# Tuning a minibinder against a bacterial glyoxalase-family protein

The target is a bacterial protein of the glyoxalase/bleomycin resistance protein/dioxygenase superfamily, or possibly one domain of it. Its binding site combines a stretch of strands with neighboring loops and the end of the chain.

Target sequence: MKLYRIILPVTDIEKAVSFYSDILGIEGVRVSPGRHYFNLQGTILACYDPVADGDEIKTQWVFHENQYIYIATPNLDKIFEKIRKSNCLYVDDKISSMPWGERLFYVNDPFKNPICFVDETTIFTGD

Starting binder: PDLDRMSLDELRALAYRLLRELGYSRHQAAGATGIMTNPEKTRRLIRRLQAMIRRGDRYERRAQ

Predicted structure:
Amino acid sequence: MKLYRIILPVTDIEKAVSFYSDILGIEGVRVSPGRHYFNLQGTILACYDPVADGDEIKTQWVFHENQYIYIATPNLDKIFEKIRKSNCLYVDDKISSMPWGERLFYVNDPFKNPICFVDETTIFTGD
Amino acid sequence: PDLDRMSLDELRALAYRLLRELGYSRHQAAGATGIMTNPEKTRRLIRRLQAMIRRGDRYERRAQ
């Protein structure tokens, strides 16, 4: 089995697409007025704006503050520089080298969703 | 403590506690130690963490 799709809560689909297409370097696919998919090597990051799809939301439409997505990338330094110039709500002031060997930084996207970008060459697998 | 006589489970538990003492979050400490399968790498991590604690290092992540 594999993790196939993660729904990413957003409240402005065009703002989400502008942010994620720039930092990920891919266009993605618009699948409905309020849904846009980014294929990350077989796992889909699925931006979902319910209002743009005519759906109702009754609660906060954001990941819980402790619900991080960890994204491994070969382009950590380039993504960091792009995010520093972006409309993110928070980004670490530097890339950290963690004591367990990973290089990473934390972001809150424009919708407050927490994300950690990790250098794929330093991914800690325990082996 | 004699790290060479500890089981992998004991080594992971010690590494977790040391990371928490340094100020790493529960998510960071669990993520770093929960998938460790190599006892020697875990011992090296523990020695590094102990040295950081002796220096008075603390991990602080900025929050808004």

The binder has 64 residues, so every residue numbered above 64 here is the target's. At the start, its three helices gather around the Pro99 and Trp100 loop, its middle section lies along Phe124 to Asp127, and its tail reaches Tyr90, Asp92 and Tyr106.

All structures and binding outcomes here are computed predictions, not measurements. Each variant is built on and compared with the parent sequence, meaning the best design so far.

## 1. M36S + Q64L

Met36, in the loop after helix 2, rests against the target's Phe124, and the terminal Gln64 against Tyr90. Does M36S + Q64L increase predicted binding, decrease it or leave it unchanged?

It increases it, and this variant becomes the parent sequence. Ser36 only grazes Phe124 and Gly126, while Leu64 spreads over Leu89, Tyr90, Asn108 and Lys112. The binder's His27 also gains a hydrogen bond to Asn66. Wider nonpolar contact at the tail may help, but neither mutation is tested alone.

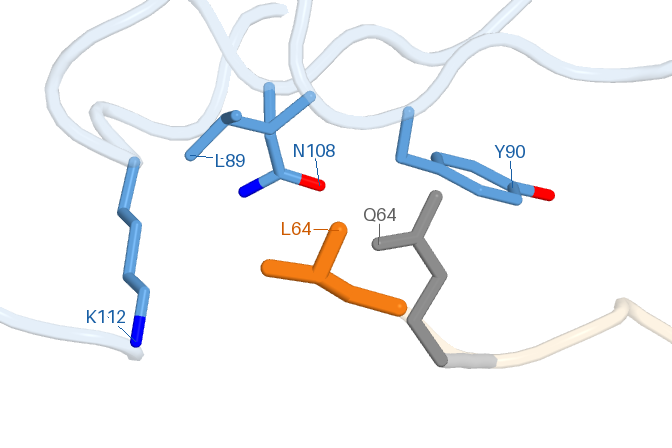
Q64L beside Leu89, Tyr90, Asn108 and Lys112, with the old side chain gray, the new one orange and the target's residues blue. Here and below, any dashes link polar atoms that lie close in one sampled model; a bond that most other predictions lack is treated as absent in the text.

## 2. Y24A + L64R

Tyr24, in the loop after helix 1, covers Met98, Pro99 and Trp100, while Leu64 occupies the patch around Tyr90. In which direction does Y24A + L64R push predicted binding?

Sharply downward, and the model cannot place the binder with confidence. Alanine removes a ring that spans three nonpolar residues, a plausible cause, though putting a positive arginine near Lys112 could also hurt.

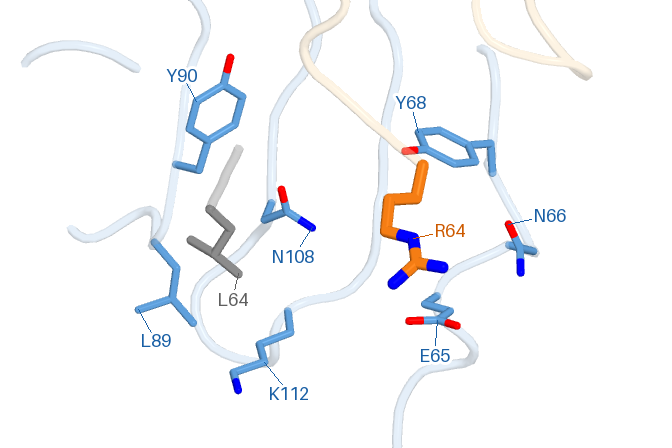
L64R, overlaid on the parent's pose, with target residues including Leu89, Tyr90, Asn108 and Lys112.

## 3. G31H

Gly31, in helix 2, makes only glancing contact with Phe124. Does G31H leave the predicted affinity intact?

It actually increases it, and His31 joins the parent sequence. The histidine hydrogen-bonds to Glu102, although Gln28 loses its packing against Tyr106 and Leu64 leaves Lys112. Histidine probably uses space that glycine leaves empty, offering a polar ring to an acidic neighbor. Replacing glycine may also steady the helix.

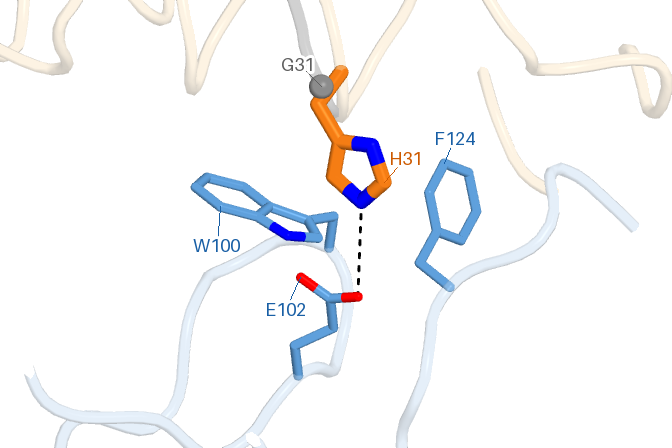
G31H with the target's Trp100, Glu102 and Phe124.

## 4. I35S

Ile35, in helix 2, lies against Phe124, Thr125 and Gly126. True or false: with I35S, the binder is predicted to bind less well than the parent sequence?

True, so Ile35 stays. Ser35 hydrogen-bonds to the backbone of Thr125, and His31 adds packing and a backbone hydrogen bond at Phe124. These gains apparently cannot replace the surface that a larger, nonpolar side chain buries.

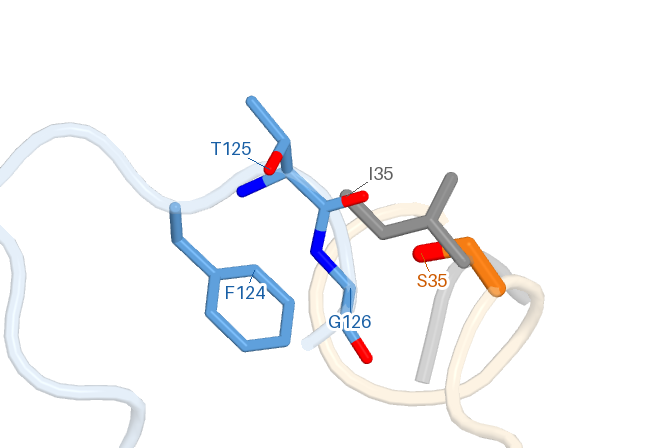
I35S next to the target's Phe124, Thr125 and Gly126.

## 5. R48N

Arg48, in helix 3, leans on Pro99 and hydrogen-bonds to its backbone. Briefly, what does R48N do to predicted binding?

Very little, and the parent sequence stands. Asn48 hardly reaches Pro99, and Thr37 loses its backbone-to-backbone bond with Gly126. His31 trades Glu102 for contacts with Phe124, and Gln28 settles against Tyr106 again. Either Arg48 contributes little or these shifts compensate for it.

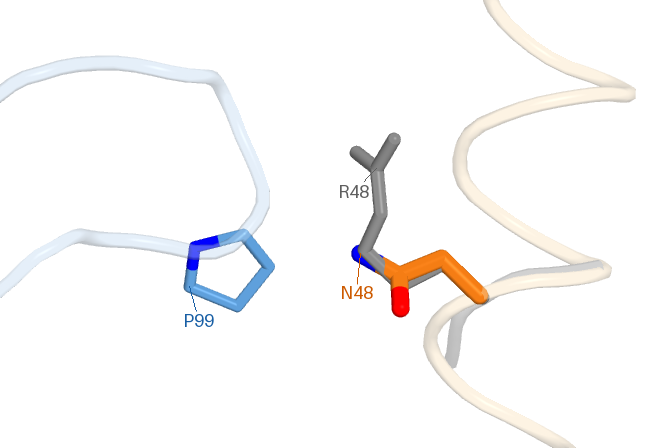
R48N beside the target's Pro99.

## 6. K41A + L64Q

Lys41, in helix 3, touches Asp127 and hydrogen-bonds to its backbone, while Leu64 sits on Tyr90 and Asn108. Is predicted binding higher, lower or unchanged with K41A + L64Q?

Essentially unchanged, so neither mutation is kept. Neither new residue holds a steady contact, and Thr37 loses its backbone-to-backbone bond, though Ser36 now nestles against Gly126. Both old side chains look dispensable, which cautions against crediting Leu64 alone for the first variant's gain.

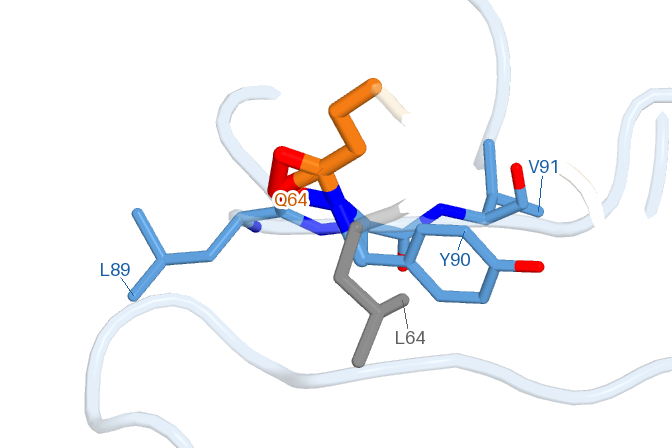
L64Q, with the parent overlaid on the variant's pose, near Leu89, Tyr90 and Val91.

## 7. H31F + A32M

In helix 2, His31 hydrogen-bonds to Glu102 and Ala32 sits against Trp100. Which way does H31F + A32M move predicted binding?

Steeply downward. Phe31 meets Phe124 but has no polar group to offer Glu102, and Met32 contacts both Trp100 and Phe124. Methionine may crowd a spot where alanine lets the helix approach closely, but its effect cannot be separated from the loss of histidine.

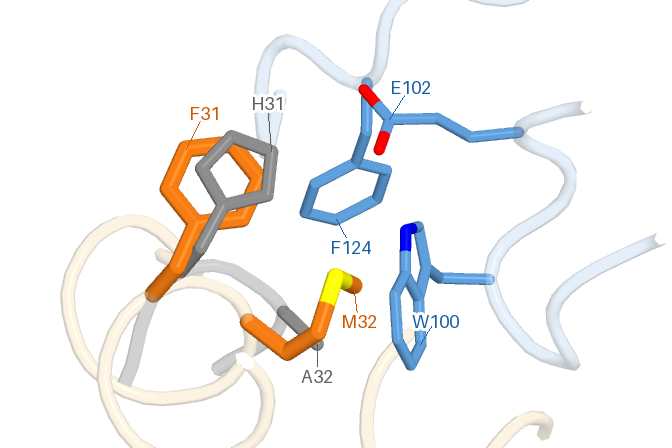
H31F + A32M among the target's Trp100, Glu102 and Phe124.

## 8. S36N + L64Q

Ser36 brushes Phe124 and Gly126, and Leu64 rests on Tyr90 and Asn108. Does predicted affinity stay intact with S36N + L64Q?

Yes, it is about the same, and the parent sequence is retained. Asn36 packs against Phe124, while Gln64 has no lasting partner. His31 again switches from Glu102 to Phe124, Thr37 loses its backbone-to-backbone bond, and Lys41 packs less against Asp127. This part of the interface seems to allow several comparable arrangements.

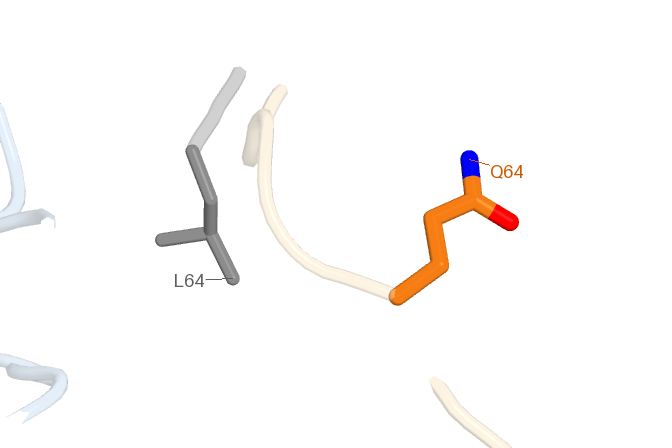
L64Q, with the parent overlaid on the variant's pose and no target residue near enough to draw.

## 9. I35Y + A63R

Ile35 covers Phe124, Thr125 and Gly126, while Ala63 in the tail just skims Tyr90. True or false: I35Y + A63R is predicted to bind less well than the parent sequence?

False; predicted binding improves, and both mutations are carried forward. Tyr35 covers the same three residues, whereas Arg63 finds no stable contact. His31 now also packs against Phe124, and the binder's Asn38 touches Asp127 and hydrogen-bonds to its backbone. Tyrosine's broad ring is the likelier contributor, consistent with the setback from serine, but it is not tested alone.

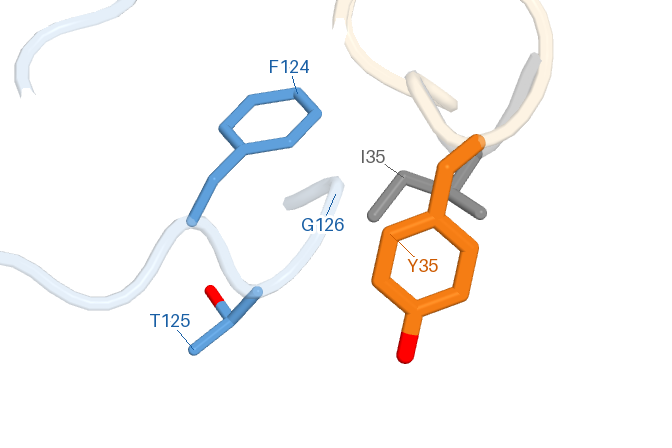
I35Y alongside the target's Phe124, Thr125 and Gly126.

## 10. A32L + T37H

Ala32 touches Trp100. Thr37, in the loop after helix 2, hydrogen-bonds to the backbone of Gly126 through both its backbone and its side chain. In short, how does A32L + T37H affect predicted binding?

It impairs it severely, leaving no reliable bound arrangement. Leucine may be too bulky beside Trp100, and histidine may not reproduce threonine's short reach to Gly126. Either or both could be responsible.

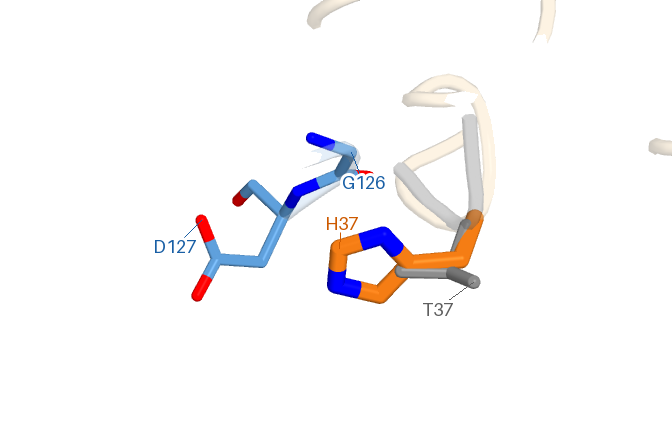
T37H, overlaid on the parent's pose, near Gly126 and Asp127.

## 11. S36T + N38W

Ser36 lightly touches Phe124 and Gly126, and its loop neighbor Asn38 contacts Asp127 and bonds to its backbone. Does S36T + N38W raise, lower or preserve predicted binding?

It lowers it. Thr36 packs against Phe124 and Gly126 and bonds to the latter's backbone, but Trp38 scarcely meets Asp127. Thr37 loses its hydrogen bonds to Gly126, and His31 its bond to Glu102. The pair seems to disturb a polar network better served by compact side chains.

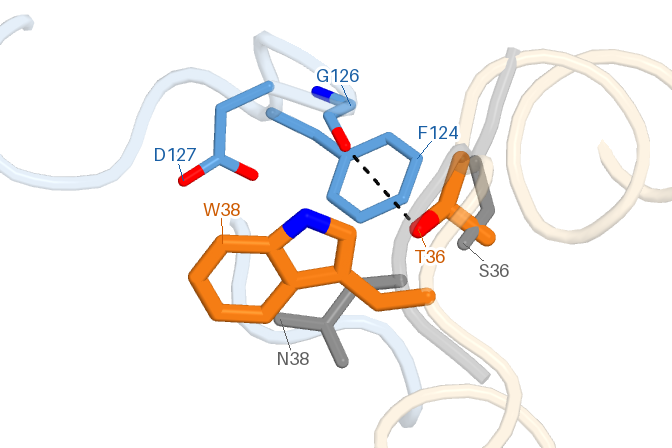
S36T + N38W with the target's Phe124, Gly126 and Asp127.

## 12. L49I

Leu49, in helix 3, presses against Pro99. In which direction does L49I shift predicted binding?

Downward. Ile49 has no consistent contact with the target, and Arg48 also stops packing against Pro99. The two side chains are equal in size, but isoleucine branches closer to the backbone, so shape probably determines whether this position reaches the proline.

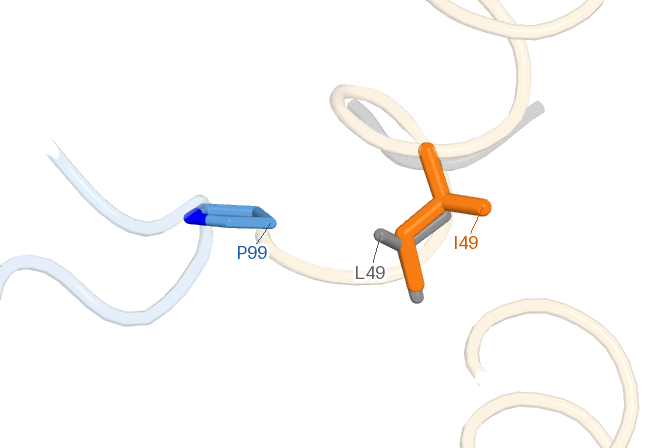
L49I near the target's Pro99.

## 13. H27D + R62K

His27, in helix 2, barely reaches Asn66, while Arg62 in the tail lies on Tyr90. Does H27D + R62K leave the modeled affinity intact?

No, it drops steeply. Asp27 hydrogen-bonds to Tyr70, the backbone of Lys62 bonds to Tyr90, and Arg61 adds packing against Asp92. Elsewhere, Thr37 loses its side-chain bond to Gly126 and Asn38 lets go of Asp127. Those losses may matter, but the contacts do not clearly explain so large a fall.

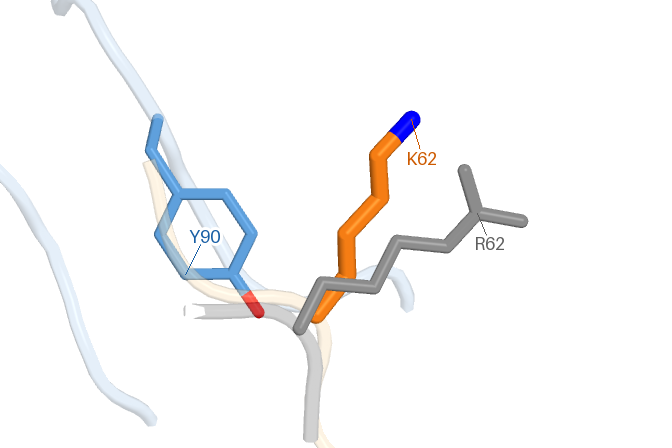
R62K beside the target's Tyr90.

## 14. H27S + A32F

His27 sits at the edge of Asn66, and Ala32 against Trp100. True or false: with H27S + A32F, predicted binding falls short of the parent sequence's?

True, by a wide margin, and no convincing bound pose emerges. Another large residue at position 32 strengthens the suspicion that there is little room beside Trp100. Still, both variants that replace His27 also fare badly, so the blame remains uncertain.

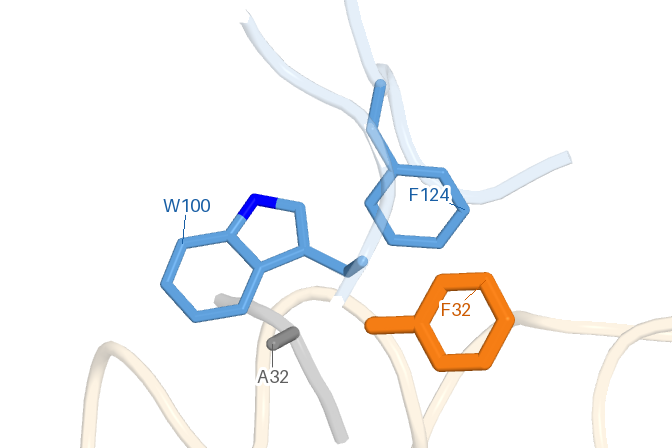
A32F with the target's Trp100 and Phe124.

## 15. H31P + T37G

His31 bonds to Glu102 and packs against Phe124, while Thr37 holds the backbone of Gly126. Briefly, what is the predicted effect of H31P + T37G on binding?

It is greatly impaired, and the binder's placement becomes uncertain. Proline lacks the backbone hydrogen a helix needs and may distort helix 2. Glycine removes threonine's hydroxyl and could loosen the loop, so both mutations are suspects.

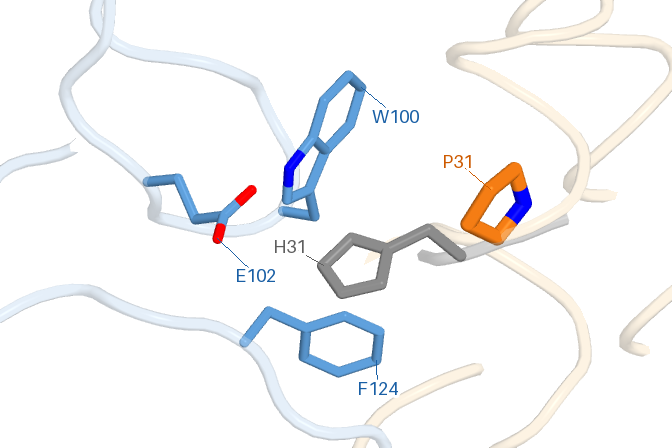
H31P with the target's Trp100, Glu102 and Phe124.

## 16. Q28W

Gln28, in helix 2, lies against Trp100 and hydrogen-bonds to Tyr106. Would you class predicted binding with Q28W as increased, decreased or unchanged?

Decreased. Trp28 keeps a bond to Tyr106 and touches Tyr70, Met98, Trp100, Leu104 and Tyr106. His27 also bonds to Tyr70, and the binder's Leu45 reaches Trp100. These added contacts do not explain the decline; perhaps the large ring fits only with strain.

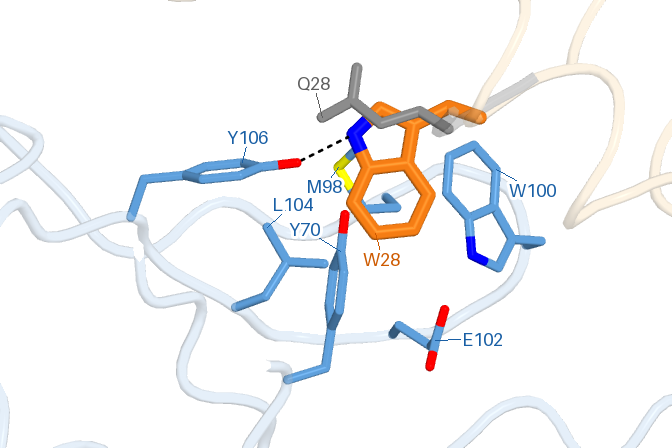
Q28W among the target's Tyr70, Met98, Trp100, Glu102, Leu104 and Tyr106.

## 17. Q28L + H31W

Gln28 links Trp100 and Tyr106, and His31 links Glu102 and Phe124. Which way does Q28L + H31W push predicted binding?

Far downward. Leu28 still touches Trp100 but cannot hydrogen-bond to Tyr106, while Trp31 keeps both of histidine's partners. In the tail, Arg62 gains a bond to Asn108, but Arg61 loses its salt bridge with Asp92. The missing polar links or the extra bulk at position 31 could account for the drop.

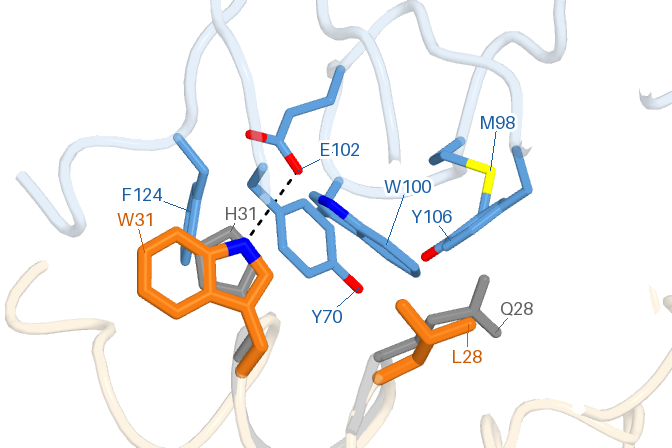
Q28L + H31W with target residues including Trp100, Glu102, Tyr106 and Phe124.

## 18. L19F + R61K

Leu19, in helix 1, touches Trp100. Arg61 in the tail hydrogen-bonds to Tyr68, forms a salt bridge with Asp92 and lies against Tyr106. Does predicted affinity remain intact with L19F + R61K?

No, it falls sharply. Phe19 contacts Pro99 and Trp100, while Lys61 rests on Tyr90 and Tyr106 without either polar link. His27 bonds to Asn66, His31 leaves Glu102 for Trp100 and the Phe124 backbone, and Thr37 loses its bonds to Gly126. Lysine probably cannot bridge partners as arginine's forked tip does, though Phe19 may also displace the binder.

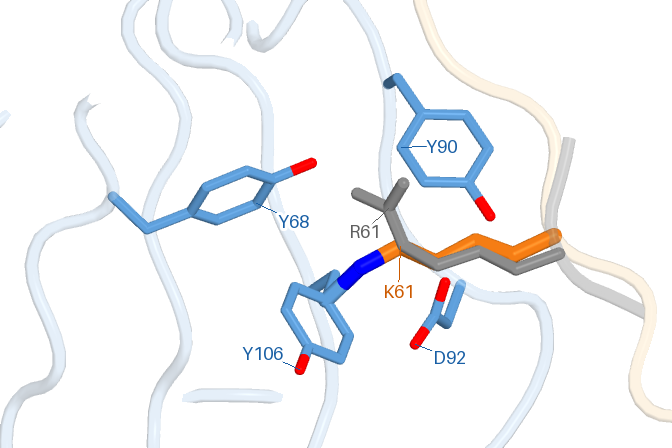
R61K with the target's Tyr68, Tyr90, Asp92 and Tyr106.

## What this target wants from a binder

The best design is variant 9, carrying G31H + I35Y + M36S + A63R + Q64L. It is predicted to bind far better than the starting binder, with a confidently modeled interface.

Final binder: PDLDRMSLDELRALAYRLLRELGYSRHQAAHATGYSTNPEKTRRLIRRLQAMIRRGDRYERRRL

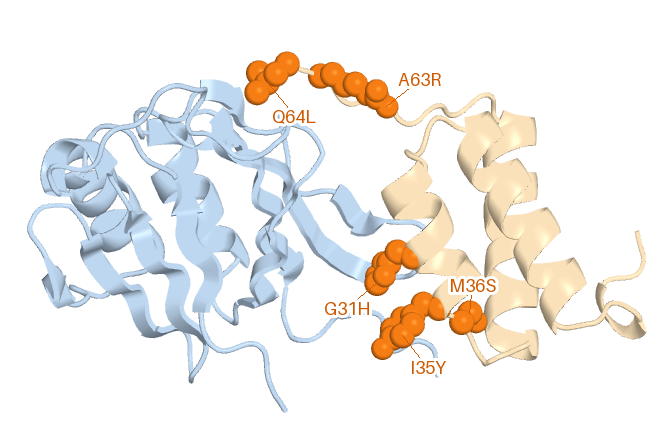
The final complex, with the target pale blue, the binder pale orange and the side chains that differ from the start as orange spheres.

The predictions favor a close, mostly nonpolar fit around the target's Pro99 and Trp100, supplied by the binder's Leu19, Tyr24, Ala32, Leu45, Leu49 and Met52. Position 49 prefers leucine to isoleucine. Position 32 seems best kept small, although every larger residue there comes with a second mutation.

Along Phe124 to Asp127, they favor a large side chain such as tyrosine at position 35, followed by compact polar residues, Thr37 and Asn38, that can bond to the target's backbone. Histidine at 31, between Glu102 and Phe124, is the only mutation predicted to help on its own. Gln28 suits Tyr106, and Arg61 appears worth keeping for Tyr68 and Asp92. Positions 36, 41, 48 and 64 look more forgiving.

The predictions argue against crowding positions 28, 31 and 32, putting proline in helix 2, or stripping away the broad side chains at 24 and 35. On this target, additional contacts often accompany weaker predicted binding, so the shape and chemistry of each side chain appear to matter more than how much it touches.